# Side-chain replacements in a nanobody directed at a Chloroflexota nitroreductase domain

The target was a nitroreductase domain-containing protein from unclassified Chloroflexota, possibly represented here by a single domain. The site combined helical surfaces with neighbouring loops and presented charged, polar and nonpolar groups.

Target sequence: MDAYKAIVTKRDTRAYTNQPIPDEMLQRILQAGRMAGSSKNTQPVRLVVIRDREWLKEVAECGKFSQPLLGAQVGIAVCCAPDGSDFDAGRAAQNMMVAAWNEGIATCPTSVHDQPCIIEKLGLPRGGEDPVTGRKGWRVVVIIALGYPEPSVPMSMGRERMRIDDYVHWERWVGR

Starting nanobody sequence: EVQLVESGGGLVQAGGSLRLSCVASGIDLDQRPMAWYRQPPGNERDWVATISRWGTNYADSVKGRFTVSRDNAKNTLYLQMNSLEPEDTATYYCWDVLLRIWGQGTLVTVSS

This is the structural model for those sequences.
């Protein structure tokens, strides 16, 4: 699949089969995340890859909207350093989701609402408050659920995309 | 137009073998992720096997008995089924993972 088609056709998918993800395919997905650019090339992102299904279910307890993790084959926690940007984490996460989609692997990003819970469960490093951002340690920005899509569950069409003319503002914010 | 056409189903005695075929048109099967599913009578479709450029995977219930393969020259996906059991009775479907398209299915009946 060409890069543009993978990007514009990717959909979040929340239901998966029990098919295992091949090791080489997972490594390719992780490589896509690792190669994401970061501010000043500081590389503030780290990944915690969760393949143990029972452990993944326990980790999912740290989030209110983490249901996709309960059926996932793999969870990838996208962790960020105290001085790191959520934008850098987002670049890594989106790279991995598009790379997975290109291979037929479905993904869904899930929110973490209980940082103390997830920090303790995953054993993220403690301390080292950043004086610029005020953050007190490493955090989990998102957990990506991964698996082959369940064929019996239709892909959500989602809401219709905003018109390009309404989405793009030239030179300044214009109108509504 | 993309089409997937399964064939090779039929009646076979327990312990027997069958080879299913799925002929594709409108797409090239080379390195493409493809799967076999089956639907036992009165049940949901169950995953059987997947083939991709990264290798093959099988459901636990068929491991060691079933083999998925493809012939790129004939644009055909195969499922070799050995040591068949009555529990293998189902309609077997070819599935294109990327387009999410089913074939029409082929019925396999395994008698005791």
């Amino acid at each position: 699949m060409d890069a543009y088609k993978a990007i514009v056709t990717k959909r979040d998918t929340r239901a998966y089969t029990n098919q295992p993800i091949p090791d080489e395919m997972l490594q390719r997905i992780l490589q896509a995340g690792r190669m994401a650019g970061s501010s000043k090339n500081t590389q503030p992102v780290r990944l915690v890859v969760i393949r143990d299904r029972e452990w993944l279910k326990e980790v999912a307890e740290c989030g209110k909207f983490s249901q996709p993790l309960l059926g996932a084959q793999v969870g990838i926690a996208v962790c960020c350093a105290p001085d790191g940007s959520d934008f850098d984490a987002g670049r890594a996460a989106q790279n991995m989701m598009v790379a997975a989609w290109n291979e037929g692997i479905a993904t869904c990003p899930t929110s973490v609402h209980d940082q103390p819970c997830i920090i303790e469960k995953l054993g993220l490093p403690r301390g080292g408050e950043d004086p610029v951002t005020g953050r007190k340690g490493w955090r989990v920005v998102v957990i990506i659920a991964l698996g082959y899509p369940e064929p019996s569950v239709p892909m959500s069409m989602g809401r219709e995309r905003m018109r390009i003319d309404d989405y793009v503002h030239w030179e300044r914010w214009v109108g509504r | 137009e993309v089409q997937l056409v399964e064939s090779g189903g039929g009646l076979v005695q327990a312990g027997g073998s069958l080879r299913l075929s799925c002929v594709a048109s409108g797409i090239d099967l080379d390195q493409r992720p493809m799967a076999w599913y089956r639907q036992p009578p009165g049940n949901e479709r169950d995953w059987v096997a997947t083939i991709s450029r990264w290798g093959t995977n099988y459901a636990d219930s068929v491991k060691g008995r079933f083999t998925v393969s493809r012939d790129n020259a004939k644009n055909t996906l195969y499922l070799q089924m050995n040591s068949l059991e009555p529990e293998d009775t189902a309609t077997y479907y070819c599935w294109d993972v990327l387009l999410r398209i089913w074939g029409q299915g082929t019925l396999v009946t395994v008698s005791s």

All structures and binding effects were computational predictions, with no experimental measurements behind them. Numbering is sequential along each chain and follows no antibody scheme.

Initially, the nanobody's CDR2 loop lay against target Pro22, Glu24, Met25, Arg28 and Glu103, while CDR3 reached Gly104 and the loop from Tyr148 to Met155. Binder Tyr37, Trp47 and Thr50 hydrogen-bonded to target Gln19, and binder Tyr37, Trp95 and Trp102 rested against target Pro151.

## Step 1: arginine 53 to serine, valine 97 to isoleucine

Replacing arginine 53 with serine and valine 97 with isoleucine raised predicted affinity, and both were carried forward. In CDR2, Arg53 had formed a salt bridge with target Glu103 but lay near the like-charged Arg28. Serine removed that charge and hydrogen-bonded to Glu103 through backbone and side chain. Binder Ser52 also gained a bond to Glu103, and binder Pro33 settled against Glu103 and Gly104. In CDR3, Ile97 still touched target Gly104 but exchanged Tyr148 for Pro149. Neither replacement could be credited alone.

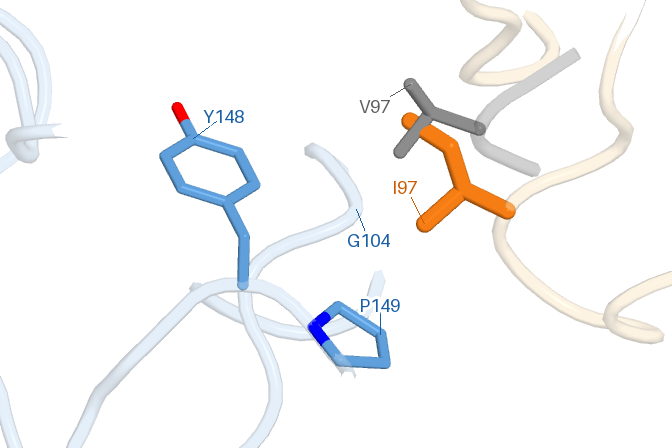
Valine 97 (gray) to isoleucine (orange), with target Gly104, Tyr148 and Pro149 in blue. Each close-up shows one of several predicted models, with close polar atoms joined by dashes; the text goes by what most predictions agree on, which may be fewer bonds.

## Step 2: glutamine 31 to isoleucine, proline 33 to leucine

Changing glutamine 31 to isoleucine and proline 33 to leucine, both in CDR1, ranked far worse than the best design so far. Gln31 had only grazed target Met1, whereas Pro33 had fitted against Glu103 and Gly104. The variant could not be placed reliably, so crowding by leucine remained a conjecture.

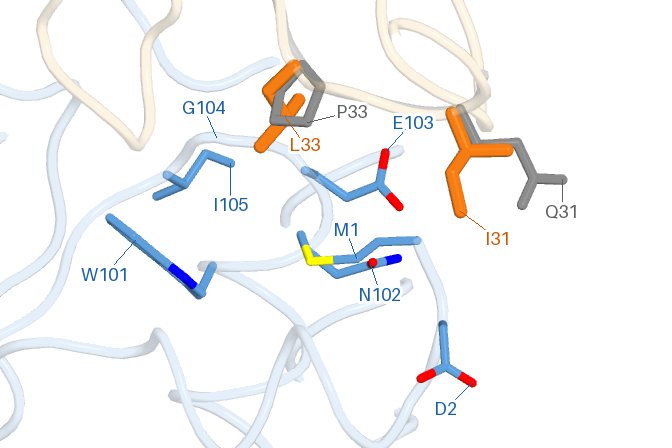
Glutamine 31 to isoleucine and proline 33 to leucine, overlaid on the earlier pose near target Met1, Glu103 and Gly104.

## Step 3: serine 52 to tyrosine, serine 53 to glutamine

With serine 52 changed to tyrosine and serine 53 to glutamine, predicted affinity fell sharply. Both serines had hydrogen-bonded to target Glu103. Larger residues may not have fitted around that carboxylate, although no dependable complex emerged to show this.

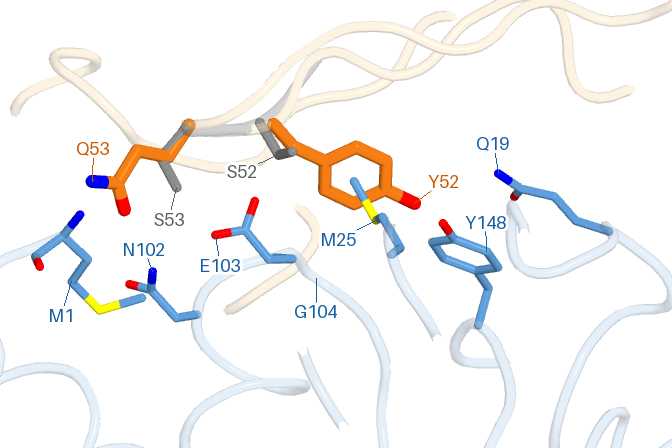
Serine 52 to tyrosine and serine 53 to glutamine, overlaid on the earlier pose near target Met25 and Glu103.

## Step 4: proline 33 to glutamine, leucine 98 to tyrosine

Replacing proline 33 with glutamine and leucine 98 with tyrosine was predicted to diminish binding greatly. Pro33 had contacted target Glu103 and Gly104, and Leu98 in CDR3 had lain against target Met1 and Trp101. Both replacements added size and polarity, but the variant's placement was too uncertain to explain the loss.

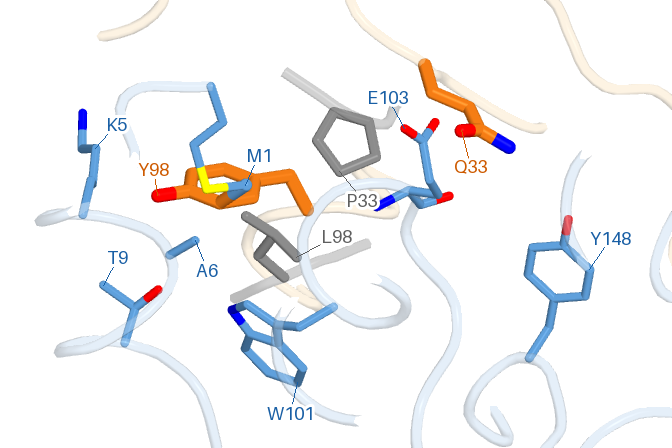
Proline 33 to glutamine and leucine 98 to tyrosine, with target Met1, Trp101 and Glu103.

## Step 5: arginine 100 to isoleucine

Arginine 100 to isoleucine, in CDR3, ranked far worse. Arginine had hydrogen-bonded to target Thr13 and leaned on Met155. No trustworthy pose was obtained, but isoleucine's shorter reach and lack of side-chain hydrogen-bond donors were plausible causes.

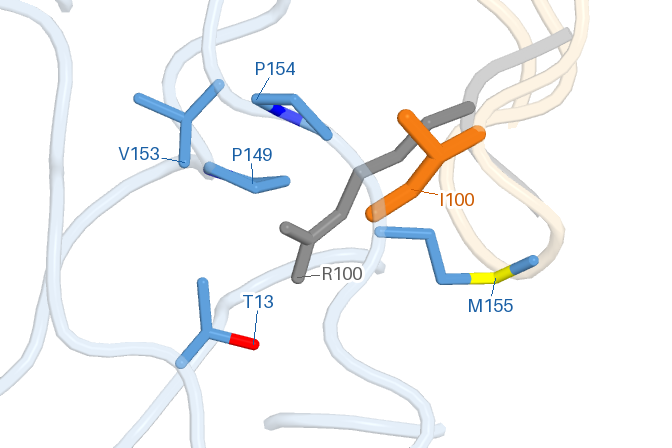
Arginine 100 to isoleucine, with target Thr13, Val153 and Met155.

## Step 6: leucine 98 to glutamine

Changing leucine 98 to glutamine made predicted affinity much higher, and this variant became the best design so far. Leucine had touched target Met1 and Trp101. Glutamine gave up Met1, stayed against Trp101 and hydrogen-bonded to its backbone. Binder Arg100 meanwhile switched its hydrogen bonding from target Thr13 to the backbone of Glu150 and Pro151. The amide probably helped by satisfying a backbone group that leucine could not, and perhaps also through this rearrangement.

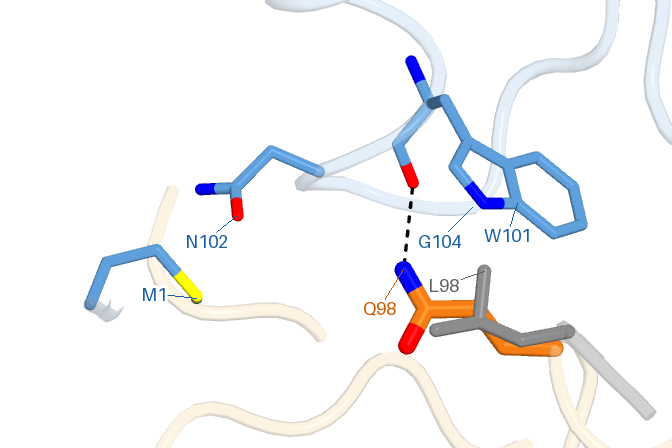
Leucine 98 to glutamine, with target Met1, Trp101 and Asn102.

## Step 7: serine 52 to threonine

Serine 52 to threonine reduced predicted binding. Serine had hydrogen-bonded to target Glu103, whereas threonine only brushed Met25, Glu103 and Tyr148. Binder Ser53 lost its backbone bond to Glu103, and binder Gln31 and Trp54 lost contacts with target Met1 and Ile29, respectively, although Ile97 gained target Tyr148. The added methyl group may have disturbed the seating of CDR2.

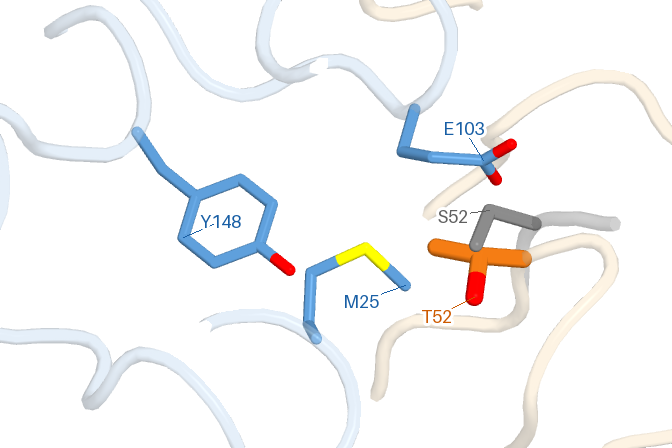
Serine 52 to threonine, with target Met25, Glu103 and Tyr148.

## Step 8: glutamine 31 to glycine, tryptophan 54 to isoleucine

Glutamine 31 to glycine with tryptophan 54 to isoleucine was predicted to boost binding, and both were kept. Gly31 made no lasting contact, giving up glutamine's bond to the backbone of target Met1. Trp54 had touched target Met25, Arg28, Ile29 and Ala99 and hydrogen-bonded to Glu103. The smaller isoleucine lay against Glu24, Met25 and Arg28, while binder Ser52 lost its hold on Glu103. These changes, mostly losses, did not readily explain the improvement.

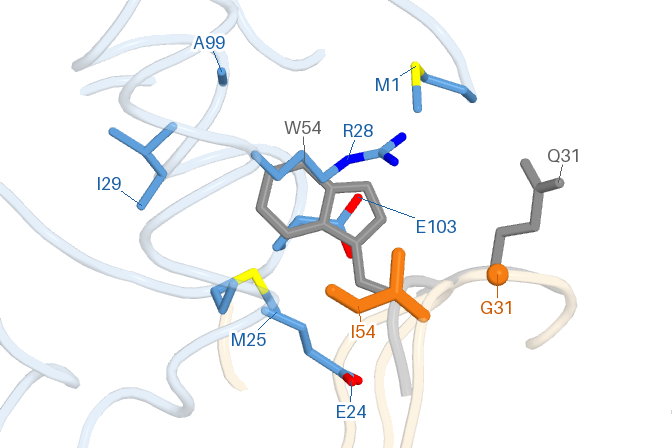
Glutamine 31 to glycine and tryptophan 54 to isoleucine, with target Met1, Glu24, Met25, Arg28 and Glu103.

## Step 9: glutamine 98 to phenylalanine

When glutamine 98 became phenylalanine, predicted affinity fell. The ring touched target Met1, Trp101 and Asn102 but could not hydrogen-bond to the Trp101 backbone. Binder Arg100 also returned to target Thr13, releasing Glu150 and Pro151. This reversal of step 6 suggested that polar bonding mattered more here than broader nonpolar contact.

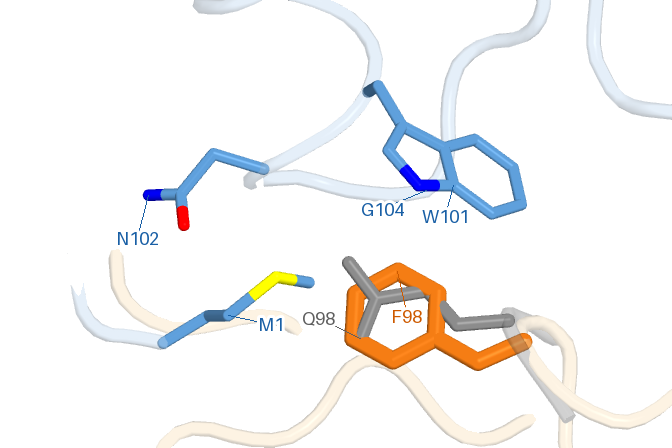
Glutamine 98 to phenylalanine, with target Met1, Trp101 and Asn102.

## Step 10: serine 52 to threonine, serine 53 to alanine

Combining serine 52 to threonine with serine 53 to alanine ranked worse. Thr52 rested on target Met25, which serine had only skimmed, but Ala53 lost the hydrogen bonds to target Glu103. The missing hydroxyl may have contributed, although threonine alone had already been unfavorable in an earlier design.

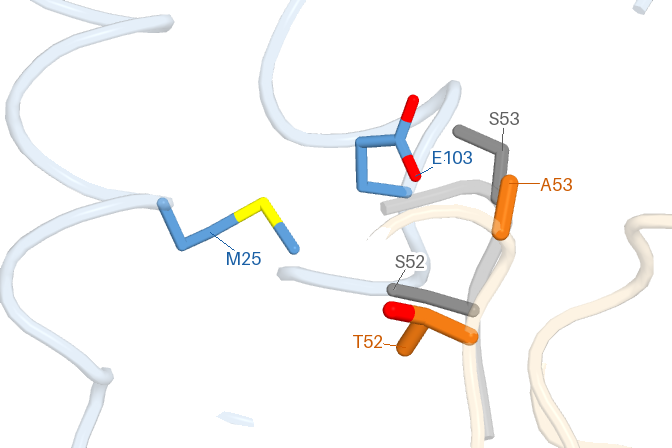
Serine 52 to threonine and serine 53 to alanine, with target Met25 and Glu103.

## Step 11: threonine 50 to valine, serine 53 to tryptophan

Threonine 50 to valine with serine 53 to tryptophan left predicted affinity much lower. Valine traded the hydrogen bond to target Gln19 for contact with Tyr148, and Trp53 bonded to target Glu103 only through its own backbone. New bonds from binder Trp47 to target Asn18 and from binder Ser52 to Glu103 apparently did not offset losing these CDR2 hydroxyls.

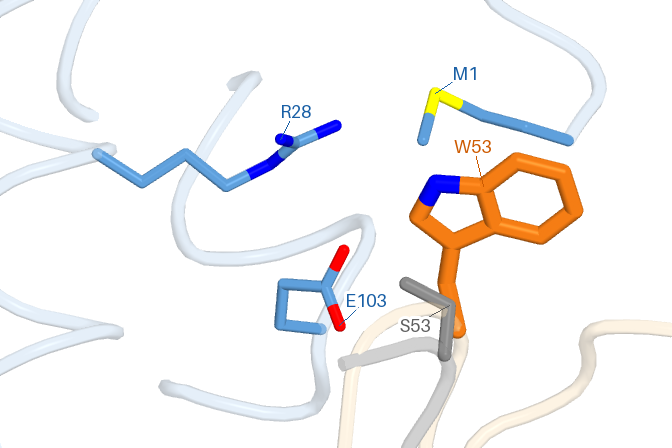
Serine 53 to tryptophan, with target Met1, Arg28 and Glu103.

## Step 12: serine 52 to isoleucine, arginine 100 to glutamate

Changing serine 52 to isoleucine and arginine 100 to glutamate strongly reduced predicted binding. Position 52 remained marginal, and binder Asn57 lost contact with target Pro22. Arg100 had bonded to the backbone of target Glu150, Pro151 and Val153, whereas glutamate touched Pro154 and Met155 and bonded to the Met155 backbone. A carboxylate cannot donate hydrogen bonds to carbonyls, which may explain part of the loss.

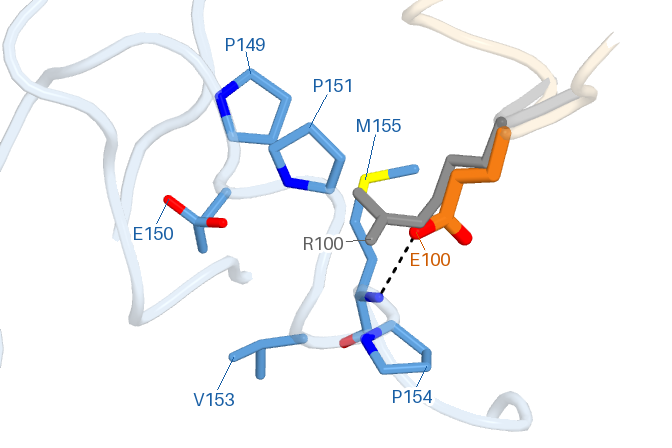
Arginine 100 to glutamate, with target Glu150, Pro151, Val153, Pro154 and Met155.

## Step 13: threonine 50 to aspartate, isoleucine 54 to tyrosine

Threonine 50 to aspartate with isoleucine 54 to tyrosine ranked far worse. Thr50 had bonded to target Gln19, and Ile54 had lain along target Glu24, Met25 and Arg28. Without a reliable model of the complex, either the new charge or the larger ring could have been responsible.

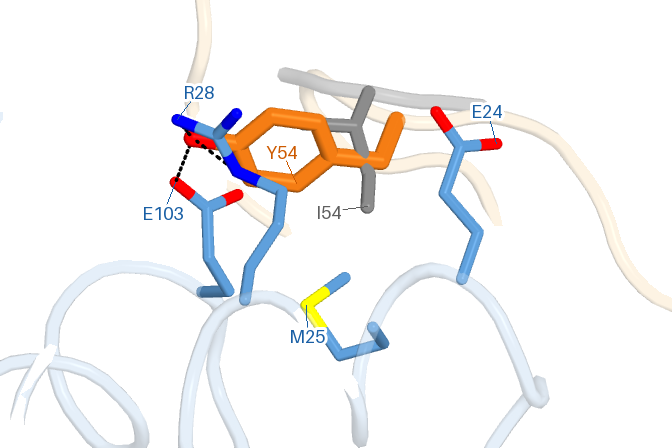
Isoleucine 54 to tyrosine, with target Glu24, Met25, Arg28 and Glu103.

## Step 14: glutamine 98 to histidine, arginine 100 to glutamine

Replacing glutamine 98 with histidine and arginine 100 with glutamine lowered predicted affinity. Histidine preserved the bond to the target Trp101 backbone and added contact with Met1. Gln100 bonded to the backbone of target Met155 instead of Glu150, Pro151 and Val153. Binder Ser52 and Ile54 gained contacts with target Glu103, while Ile54 left Glu24. Losing arginine seemed the likelier cause, though this was not isolated.

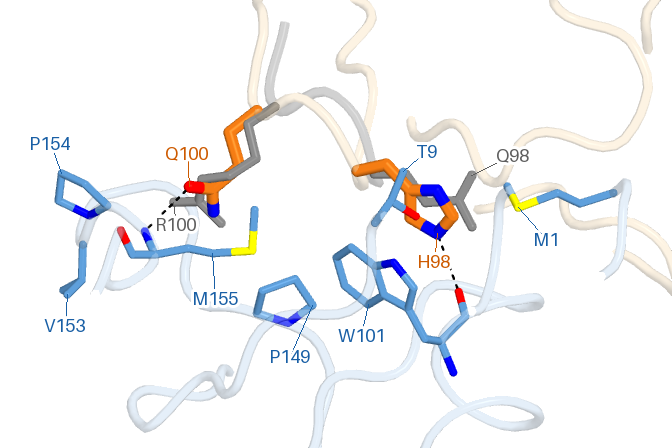
Glutamine 98 to histidine and arginine 100 to glutamine, with target Met1, Trp101, Val153 and Met155.

## Step 15: proline 33 to glutamate

Proline 33 to glutamate was predicted to diminish binding severely. Proline had sat against target Glu103 and Gly104, and the variant's position could not be established. Charge repulsion by Glu103 was possible, but the earlier leucine and glutamine variants, each carrying another replacement, were also consistent with a need for proline's compact, rigid ring.

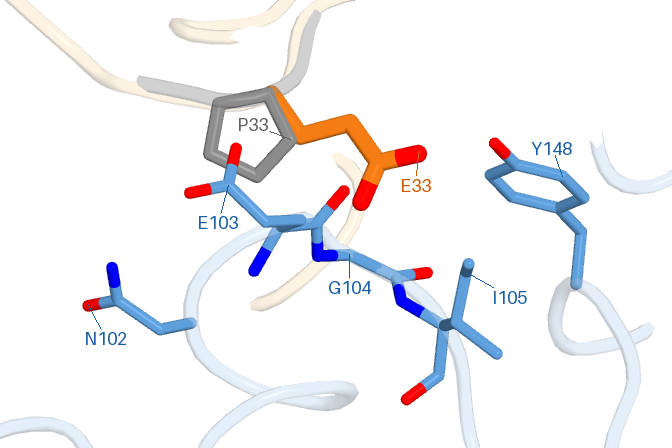
Proline 33 to glutamate, overlaid on the earlier pose near target Glu103, Gly104 and Tyr148.

## The resulting design and the target's preferences

The best design overall came from step 8 and carried Gly31, Ser53, Ile54, Ile97 and Gln98. It ranked far better than the start, and its interface was predicted with moderate confidence.

Final nanobody sequence: EVQLVESGGGLVQAGGSLRLSCVASGIDLDGRPMAWYRQPPGNERDWVATISSIGTNYADSVKGRFTVSRDNAKNTLYLQMNSLEPEDTATYYCWDIQLRIWGQGTLVTVSS

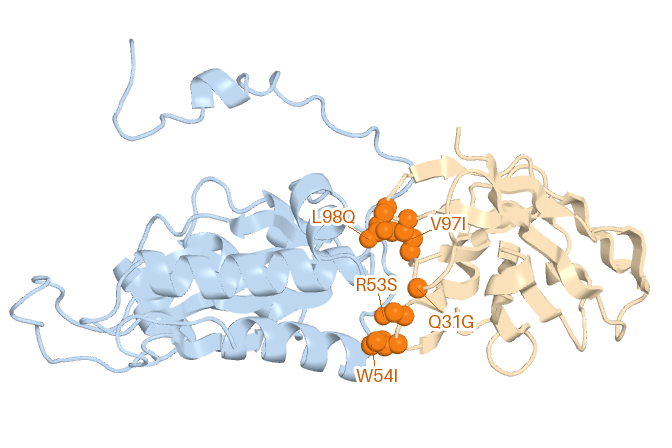
The final complex, with the target pale blue, the binder pale orange and side chains differing from the start as orange spheres.

The predictions favored CDR3 side chains that hydrogen-bonded to the target backbone: glutamine at 98 for Trp101, and a long arginine at 100 for Glu150, Pro151 and Val153. Around target Glu103 they favored compact residues, namely proline at 33 and serines at 52 and 53. With support only from paired replacements, they also preferred a hydroxyl at 50 for target Gln19, and aliphatic side chains at 54 for the Met25 helix and at 97 for Gly104 and Pro149. The binder's aromatic Tyr37, Trp95 and Trp102 covered target Pro151, and its Trp47 met Gln19 and Pro20, but none was varied.

The predictions disfavored replacing Pro33 or Arg100, adding bulk or branching at 52 and 53, and trading the hydrogen bonds at 50, 53 or 98 for nonpolar contact.